# Mutations in an antibody Fv designed against an Actinomycetes glutaredoxin

The starting design was an antibody Fv modelled with its CDR-H3 loop lying along a strand of the target, a glutaredoxin from Actinomycetes. All structures and binding effects described here were computed rather than measured, and are at best plausible estimates.

Target: MGEIVLYGADWCGDCRRAKAWLREHEVPFTEVDVEHDDAARDRAVEIAGGRRNIPVIVLPDGQVLVEPTNVQLAAAVNG

Starting design: VH: QVHLVQSGAEVKEPGSSVTVSCKASGGNFRTQPTSWVRQAPGQGLEWMGGILLVLETVTSAQRFQGRVTFTADESTTTVYMDLSSLRSDDTAVYYCARGAMLDLGGNILRLSFALGSWGQGTLVTVSS VL: EIVMTQSPATLSLSSGERATLSCRASRSVKKYVAWYQQKPGQAPRLLIYDGRPYETGFSARFAGSGSGTEFTLTISSLQSEDSAIYYCQQRLIFSSLTFGQGTKVEIK

Predicted starting complex, target first:
Amino acid sequence: MGEIVLYGADWCGDCRRAKAWLREHEVPFTEVDVEHDDAARDRAVEIAGGRRNIPVIVLPDGQVLVEPTNVQLAAAVNG
Amino acid sequence: QVHLVQSGAEVKEPGSSVTVSCKASGGNFRTQPTSWVRQAPGQGLEWMGGILLVLETVTSAQRFQGRVTFTADESTTTVYMDLSSLRSDDTAVYYCARGAMLDLGGNILRLSFALGSWGQGTLVTVSS
Amino acid sequence: EIVMTQSPATLSLSSGERATLSCRASRSVKKYVAWYQQKPGQAPRLLIYDGRPYETGFSARFAGSGSGTEFTLTISSLQSEDSAIYYCQQRLIFSSLTFGQGTKVEIK
């Protein structure tokens, strides 16, 4: 629970953008593939309150960001 | 509205174990964390640990690691706390408490760790 | 472990006065502090989380503030029903939630 978890897929542009931001800012995270894992996909939807959008990004402080902008991601990480 | 009902009071011998149950109704059993908090007579609140099913997370405060186990039964929406190797300073009221849900609107949500709903408490007395 | 230290231990004030309760964290907990009220024989009750009221009617007189390591709970006009013990709790991450030792508020 001490690390950011990103639920996403390789084809997802927003997922690639969010991961690029995290890497550029040296923020460690674990990626979970939701395309090839039905259980992971169902869990991501559950965490997101029923939303199917990706990425779903879970922070250790309990924040859940669904398809966030880089501004929103920065605010959550730094705030 | 979340409602939490705990099992009844227990009197235990030193060295034994106790299980306290906490049945939840209302809310979301998987996305709202359940914490356990105890309070010895005349003392403050002590967080023991808890469970958050959606993240597959079970945790305990360091001072209880090795003695406390938290489990959940989704079919009955019940969480259990097992405390072993009881001693007289484990005499306390044991509370279960459920995290408050926050929805910040839009695409930002929060899994709340603030304890919005509390069970009625279970007195566990460890005789000496 | 993050230690939460409350002061004062007891606060005795007259009805209508403003009470200020302090809570200090041993390291930054950002804004993730909750405040609870506990009356004798009752379970604690959530008042304030992250500086925001949990329930609307209650919150008119209670305000939480602070971030980082220094937090306050303010009761703007004490009433007899406010006599209780108040606890702060850091809730930075689920794996480590700790309470302060409590501040007893008494009405003279």
């Amino acid at each position: 629970m001490g690390e950011i978890v990103l639920y996403g897929a390789d084809w997802c542009g927003d997922c690639r953008r969010a991961k690029a931001w995290l890497r550029e800012h040296e923020v460690p995270f674990t990626e979970v593939d939701v395309e090839h894992d039905d259980a992971a996909r169902d869990r991501a939807v559950e965490i997101a309150g029923g939303r199917r959008n990706i990425p779903v990004i879970v922070l250790p402080d309990g924040q859940v960001l669904v398809e966030p902008t880089n501004v929103q991601l920065a605010a959550a990480v730094n705030g | 509205q979340v409602h939490l009902v705990q099992s009844g009071a227990e009197v235990k011998e030193p060295g034994s174990s106790v299980t306290v149950s906490c049945k939840a109704s209302g809310g979301n059993f998987r996305t709202q964390p359940t914490s356990w908090v105890r309070q010895a007579p005349g003392q403050g609140l002590e967080w023991m640990g808890g469970i958050l099913l959606v993240l597959e997370t079970v945790t305990s405060a360091q001072r209880f690691q090795g003695r406390v186990t938290f489990t959940a039964d989704e079919s009955t929406t019940t969480v259990y706390m097992d405390l072993s190797s009881l001693r007289s300073d484990d005499t306390a009221v044991y509370y279960c408490a459920r995290g408050a849900m926050l929805d910040l609107g839009g695409n930002i949500l929060r899994l709340s760790f603030a304890l919005g709903s509390w069970g009625q408490g279970t007195l566990v007395t460890v005789s000496s | 472990e993050i230690v939460m230290t409350q002061s004062p231990a007891t606060l005795s004030l007259s009805s209508g006065e403003r009470a200020t309760l302090s809570c200090r964290a041993s390291r930054s907990v950002k804004k993730y502090v909750a405040w609870y009220q506990q009356k004798p024989g009752q379970a604690p009750r959530l008042l304030i989380y992250d500086g925001r009221p949990y329930e609307t009617g209650f919150s008119a007189r209670f305000a939480g503030s602070g971030s980082g390591t220094e937090f306050t709970l303010t009761i703007s006009s004490l009433q007899s029903e406010d006599s209780a013990i108040y606890y702060c709790q850091q809730r930075l991450i689920f794996s480590s939630l700790t309470f302060g030792q409590g501040t007893k508020v008494e009405i003279k």

Numbering is sequential along each chain. Antibody residues are marked VH or VL, and all others belong to the target.

VH Asn107, VH Leu109 and VH Leu111 formed backbone hydrogen bonds with target Val66, Val64 and Gly62, respectively. In CDR-H2, VH Val54 and VH Leu55 covered Ile47 on a target helix, while VH Arg30 and VH Glu56 made salt bridges to Glu46 and Arg43. The light chain met the target's loop residues Pro60, Asp61 and Gly79.

## 1. VH Phe113Leu + VL Lys30Val

VH Phe113 in CDR-H3 rested against target Asp61 and Gly62, and VL Lys30 in CDR-L1 touched Gly79. Predicted affinity fell sharply relative to the starting design. Neither replacement held a contact, and VH Leu111 lost Val64, although salt bridges to Arg51 and Asp61 appeared elsewhere. Lost packing may have outweighed those gains, but neither mutation was isolated.

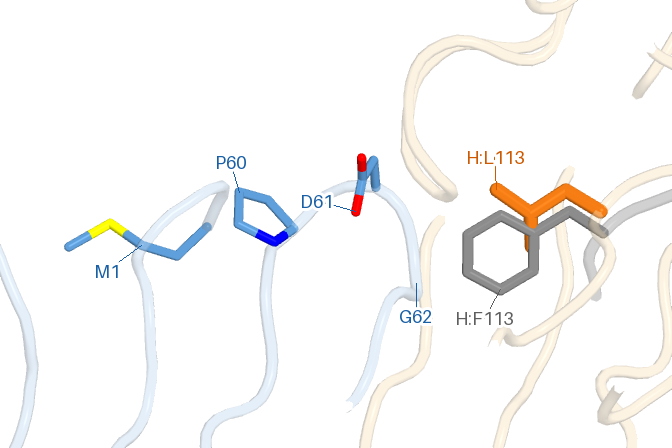
VH Phe113Leu near target Pro60, Asp61 and Gly62, with the old side chain gray, the new one orange and target residues blue. Dashes in these pictures mark polar contacts in a single prediction; a bond that most other predictions lack is treated as absent in the text.

## 2. VH Leu109Ser + VL Lys30Tyr

VH Leu109 sat against target Ala48 and Val64, and VL Lys30 against Gly79. The pair lowered predicted affinity. Serine kept the backbone bond to Val64 without the packing, tyrosine found no lasting partner, and VL Tyr32 let go of Asp61. Removing nonpolar cover between the target's helix and strand probably contributed.

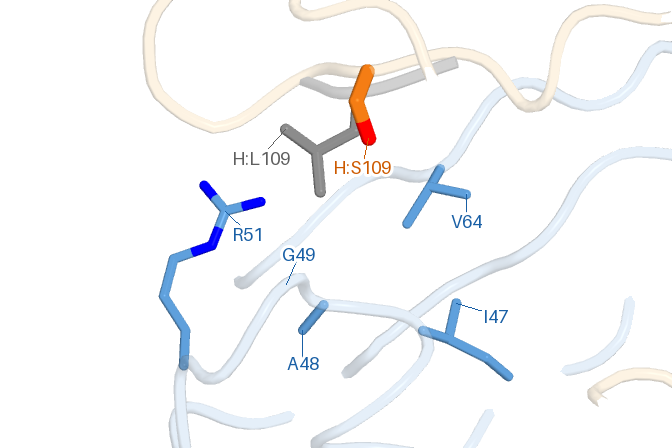
VH Leu109Ser beside target Ile47, Ala48 and Val64.

## 3. VH Leu104Pro

VH Leu104 in CDR-H3 had no persistent contact with the target. With proline there, predicted affinity fell. The new residue was equally unengaged, but VH Arg110 lost its hydrogen bond to the Asp61 backbone. Proline restricts backbone geometry and may have altered the loop's shape.

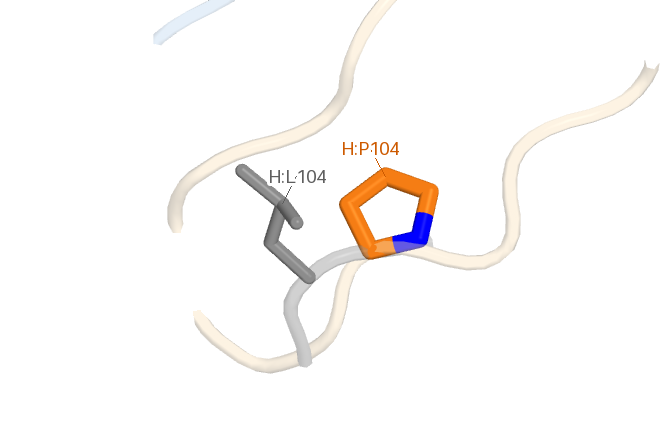
VH Leu104Pro, with no target residue near enough to show.

## 4. VL Arg91His

VL Arg91 in CDR-L3 did not consistently touch the target. Predicted affinity rose, and this variant became the current lead. Histidine made no direct contact either, though VH Arg110 now leaned on target Gly62. An indirect effect on CDR-H3 is possible, but the contacts did not establish the cause.

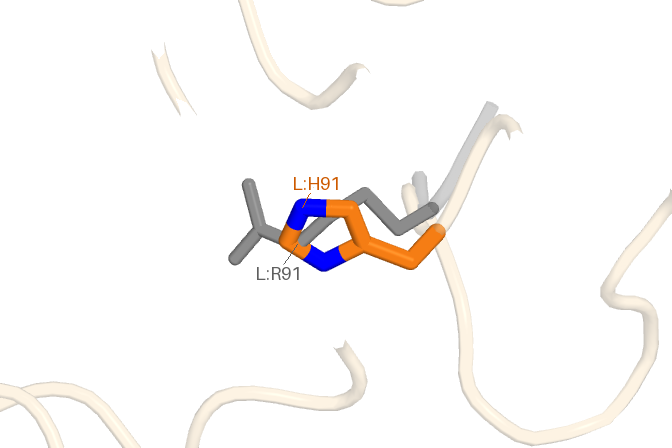
VL Arg91His, with no target residue in drawing range.

## 5. VH Arg110Asn

In the current lead, VH Arg110 hydrogen-bonded to the backbone of target Asp61 and lay along Gly62 and Gln63. The mutation brought a fall in predicted affinity. Asparagine only grazed these residues, suggesting that it was too short to lie across this surface.

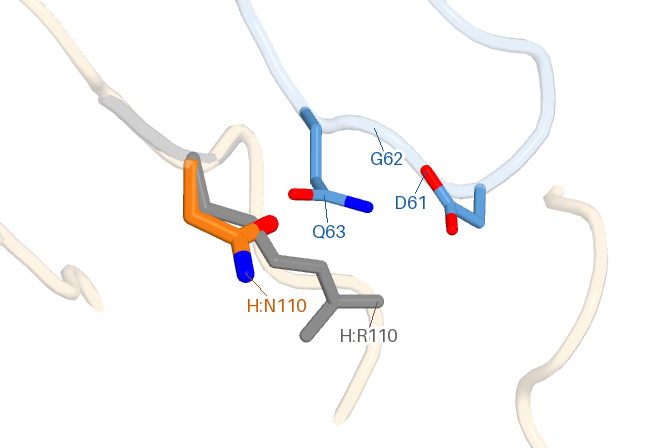
VH Arg110Asn with target Asp61, Gly62 and Gln63.

## 6. VH Arg30His

VH Arg30 in CDR-H1 pressed against target Glu46 and formed a salt bridge with it. Predicted affinity hardly changed, and arginine was retained. Histidine still touched Glu46 without the salt bridge, while VH Leu55 lost Ile47. The charge pair therefore seemed dispensable.

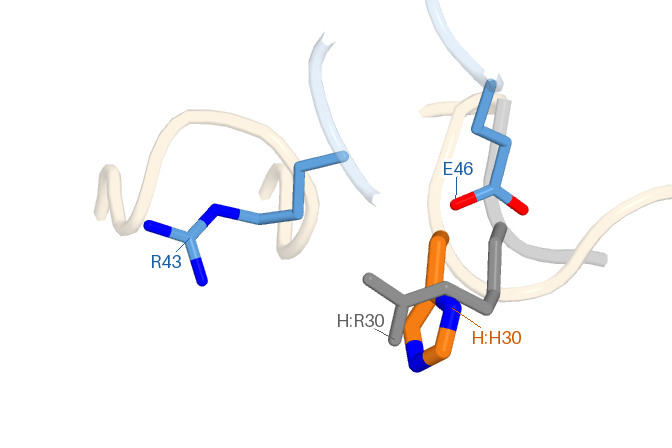
VH Arg30His next to target Arg43 and Glu46.

## 7. VH Asn107Lys

VH Asn107 nestled against target Val66, bonded to its backbone through both main chain and side chain, and also hydrogen-bonded to Gln72. A large fall in predicted affinity followed. Lysine kept none of these contacts, and neighbouring VH Ile108 lost Gln72. The short amide, able to donate and accept hydrogen bonds, probably fitted the strand edge in a way that a long, charged side chain could not.

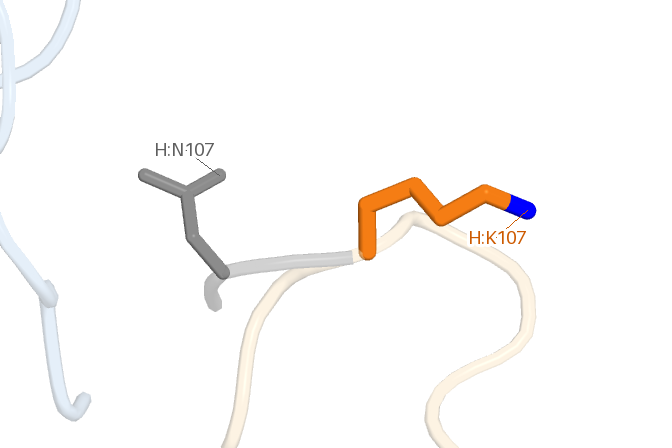
VH Asn107Lys, with the earlier binder overlaid on the new pose and no target residue close enough to show.

## 8. VH Ile108Thr + VL Ile93Met

VH Ile108 touched target Leu65 and Gln72, and VL Ile93 in CDR-L3 touched Pro60. Together the mutations raised predicted affinity, and both entered the current lead. Threonine kept Leu65, and methionine kept Pro60. Elsewhere, VH Asp103 gained a salt bridge to Arg51 and packing appeared at Arg43 and Met1, while contacts with Val58 and Asp61 were lost. The benefit may have come from this wider resettling and could not be assigned to either mutation.

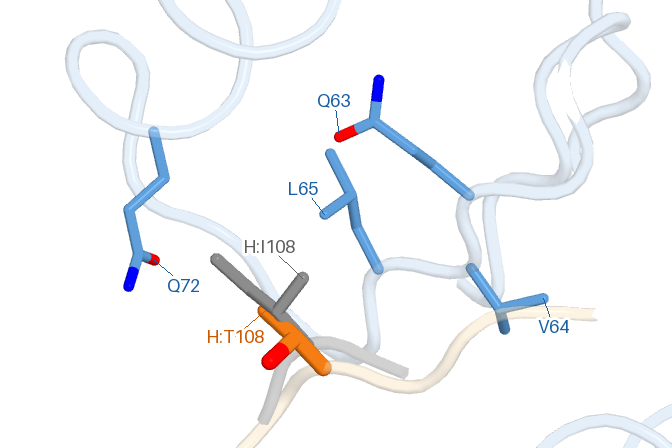
VH Ile108Thr among target Gln63, Val64, Leu65 and Gln72.

## 9. VH Arg110Asn + VH Phe113Thr

VH Arg110 bonded to the backbone of target Asp61 and touched Gly62, while VH Phe113 met Met1 and Gly62. Predicted affinity fell steeply. Asparagine again made only glancing contact, and threonine had no stable partner. The Arg51 salt bridge and the packing of VH Leu109 against Val64 also disappeared. New contacts at Val58 and Pro60 apparently did not make up for the looser fit of CDR-H3.

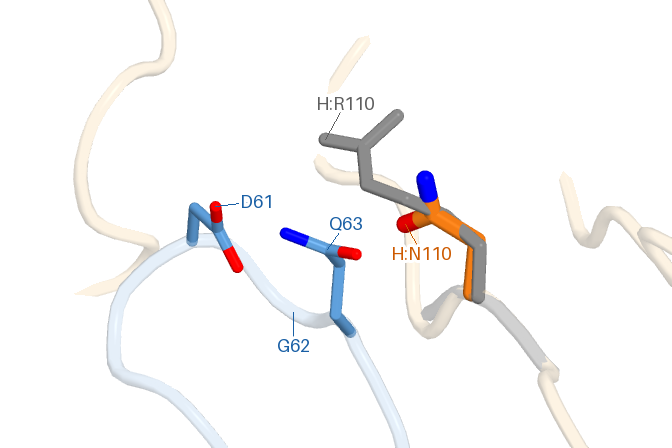
VH Arg110Asn alongside target Asp61, Gly62 and Gln63.

## 10. VH Ser112Leu + VL Met93Ile

VH Ser112 in CDR-H3 had no regular target partner, and VL Met93, here returned to its original isoleucine, touched Pro60. Predicted affinity rose, making this variant the current lead. Leucine did not engage the target, isoleucine kept Pro60, and VH Phe113 regained Asp61. Leucine might have steadied the loop, although the reversion could also have contributed.

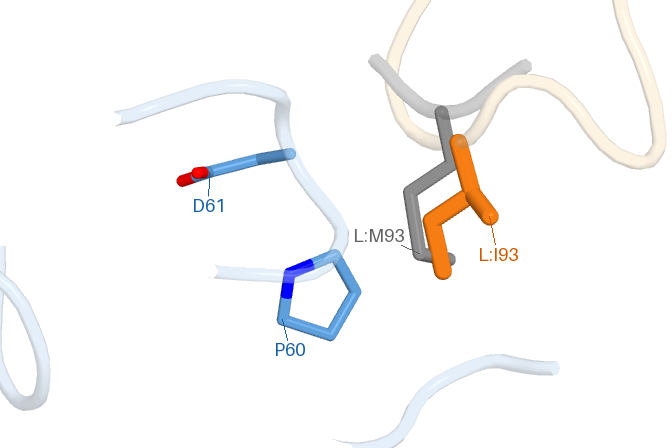
VL Met93Ile near target Pro60 and Asp61.

## 11. VH Arg110Lys + VL Ile93Gln

VH Arg110 donated a hydrogen bond to the backbone of target Asp61, and VL Ile93 lay against Pro60. This variant left predicted affinity about level and was not carried forward. Lysine preserved the bond and touched Gly62, while glutamine maintained the Pro60 contact. Both seemed to have enough reach to stand in for their predecessors.

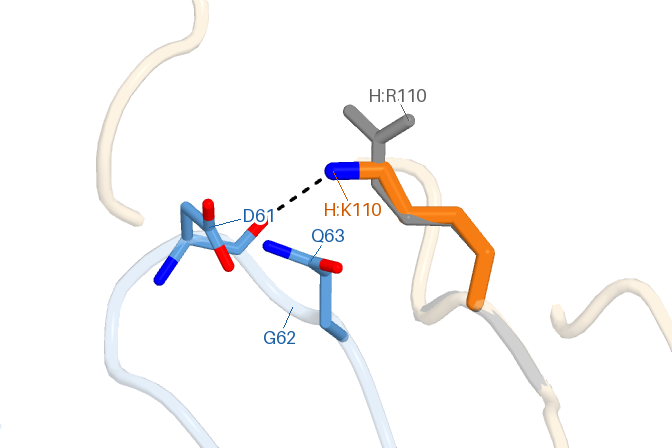
VH Arg110Lys beside target Asp61, Gly62 and Gln63.

## 12. VH Arg30Tyr + VL Tyr32Arg

VH Arg30 paired with target Glu46, while VL Tyr32 in CDR-L1 both covered and hydrogen-bonded to Asp61. Predicted affinity fell. The new tyrosine engaged Arg43 instead, the new arginine only brushed Asp61 despite its complementary charge, and CDR-H2 lost packing along the helix. Since VH Arg30His had given up the salt bridge at little cost, the losses at Asp61 or in CDR-H2 were likelier causes.

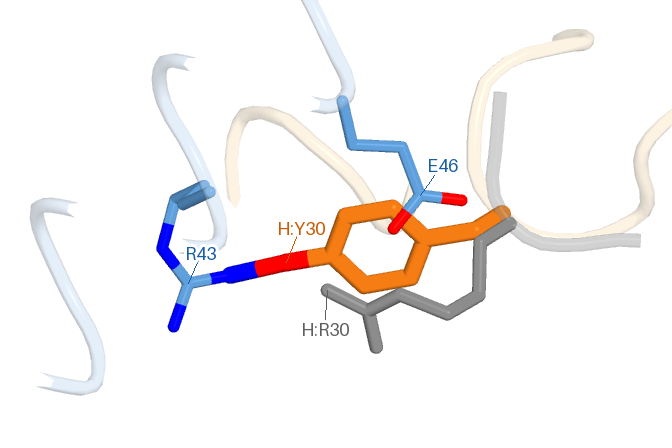
VH Arg30Tyr with target Arg43 and Glu46.

## 13. VH Thr31Val + VH Leu111Pro

VH Thr31 in CDR-H1 skimmed target Glu46, whereas VH Leu111 contacted Gly62 and Val64 and shared a backbone bond with Gly62. The result was a large drop in predicted affinity. Valine reached Ile47, but proline kept only the Gly62 packing, and other CDR-H3 contacts shifted. Proline lacks a backbone amide hydrogen, so disrupted strand pairing was a plausible cause, though it was not tested alone.

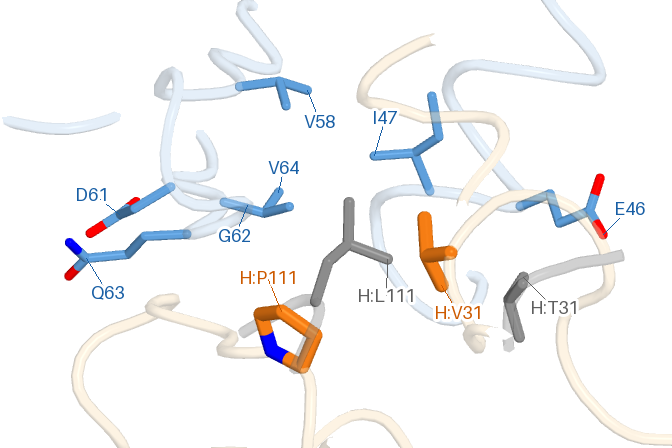
VH Leu111Pro and VH Thr31Val with target Glu46, Ile47, Gly62 and Val64.

## 14. VH Leu109Thr

VH Leu109 still bridged target Ala48 and Val64. Replacing it lowered predicted affinity. Like serine earlier, threonine preserved the backbone bond but lost the packing. VH Met101 also lost Ile47 and VH Asp103 lost Arg51, although VH Thr108 gained contact with Leu65. This site appeared to need a larger nonpolar side chain.

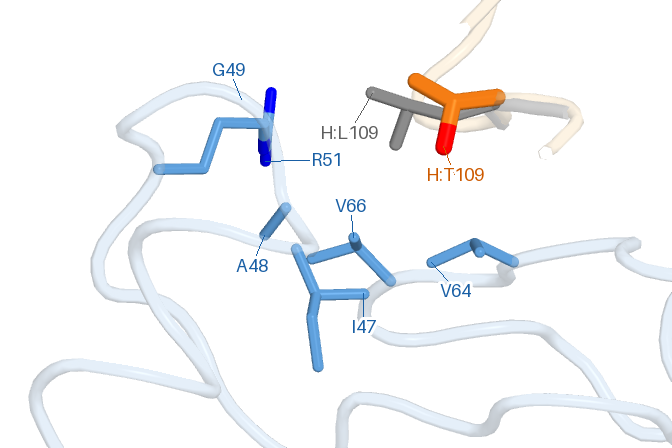
VH Leu109Thr near target Ile47, Ala48, Arg51 and Val64.

## 15. VH Arg110Tyr + VH Phe113Gln

VH Arg110 bonded to the backbone of target Asp61, and VH Phe113 rested on Asp61 and Gly62. Predicted affinity stayed about the same, so the current lead was kept. Tyrosine lay against Gly62 without the hydrogen bond, and glutamine held no contact. VL Phe94 gained a backbone bond to Pro60, while VL Ile93 lost Pro60 and VL Lys30 lost a salt bridge to Asp61. Neither original side chain was indispensable in this combination, perhaps because the new contacts compensated.

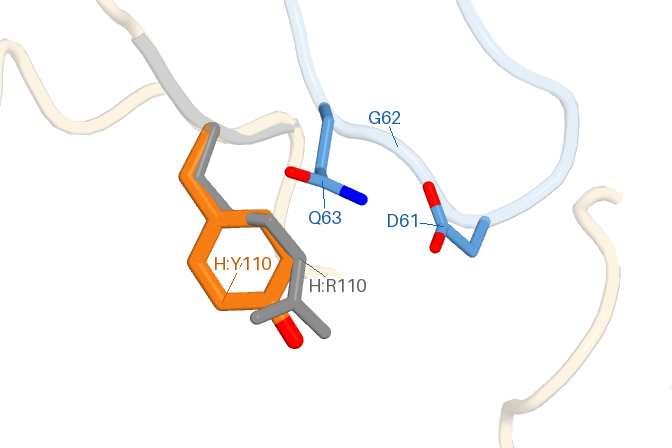
VH Arg110Tyr next to target Asp61, Gly62 and Gln63.

## The final design and what the target favors

The best design was variant 10, which differed from the start by VH Ile108Thr + VH Ser112Leu + VL Arg91His. Its predicted affinity was far higher than that of the starting design, and its interface was modelled with confidence.

Final design: VH: QVHLVQSGAEVKEPGSSVTVSCKASGGNFRTQPTSWVRQAPGQGLEWMGGILLVLETVTSAQRFQGRVTFTADESTTTVYMDLSSLRSDDTAVYYCARGAMLDLGGNTLRLLFALGSWGQGTLVTVSS VL: EIVMTQSPATLSLSSGERATLSCRASRSVKKYVAWYQQKPGQAPRLLIYDGRPYETGFSARFAGSGSGTEFTLTISSLQSEDSAIYYCQQHLIFSSLTFGQGTKVEIK

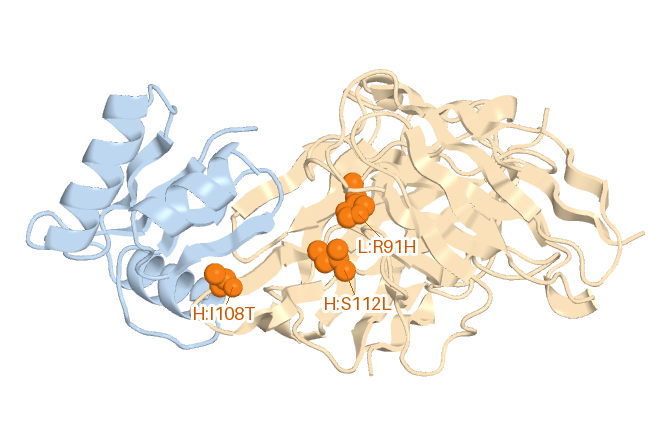
The final complex, with the target pale blue, the binder pale orange and side chains that differ from the start as orange spheres.

The predictions favored a CDR-H3 paired with the target strand from Gly62 to Val66. That meant a compact amide at VH Asn107, nonpolar bulk at VH Leu109 and, probably, an available backbone amide with hydrophobic packing at VH Leu111. VH position 110 suited arginine and, in paired mutations, tolerated lysine or tyrosine, all longer than asparagine. Around this core, VH Val54, VH Leu55 and VH Met101 covered Ile47, VH Glu56 and VH Asp103 paired with Arg43 and Arg51, and VL Lys30 and VL Tyr32 held Asp61, although none was mutated alone.

The predictions disfavored lysine at VH 107, small polar residues at VH 109, asparagine at VH 110, and proline at VH 104 and probably VH 111. Replacing VH Phe113 gave mixed results in combination with other mutations. The gains all came from variants that left the strand-pairing residues intact and changed their surroundings.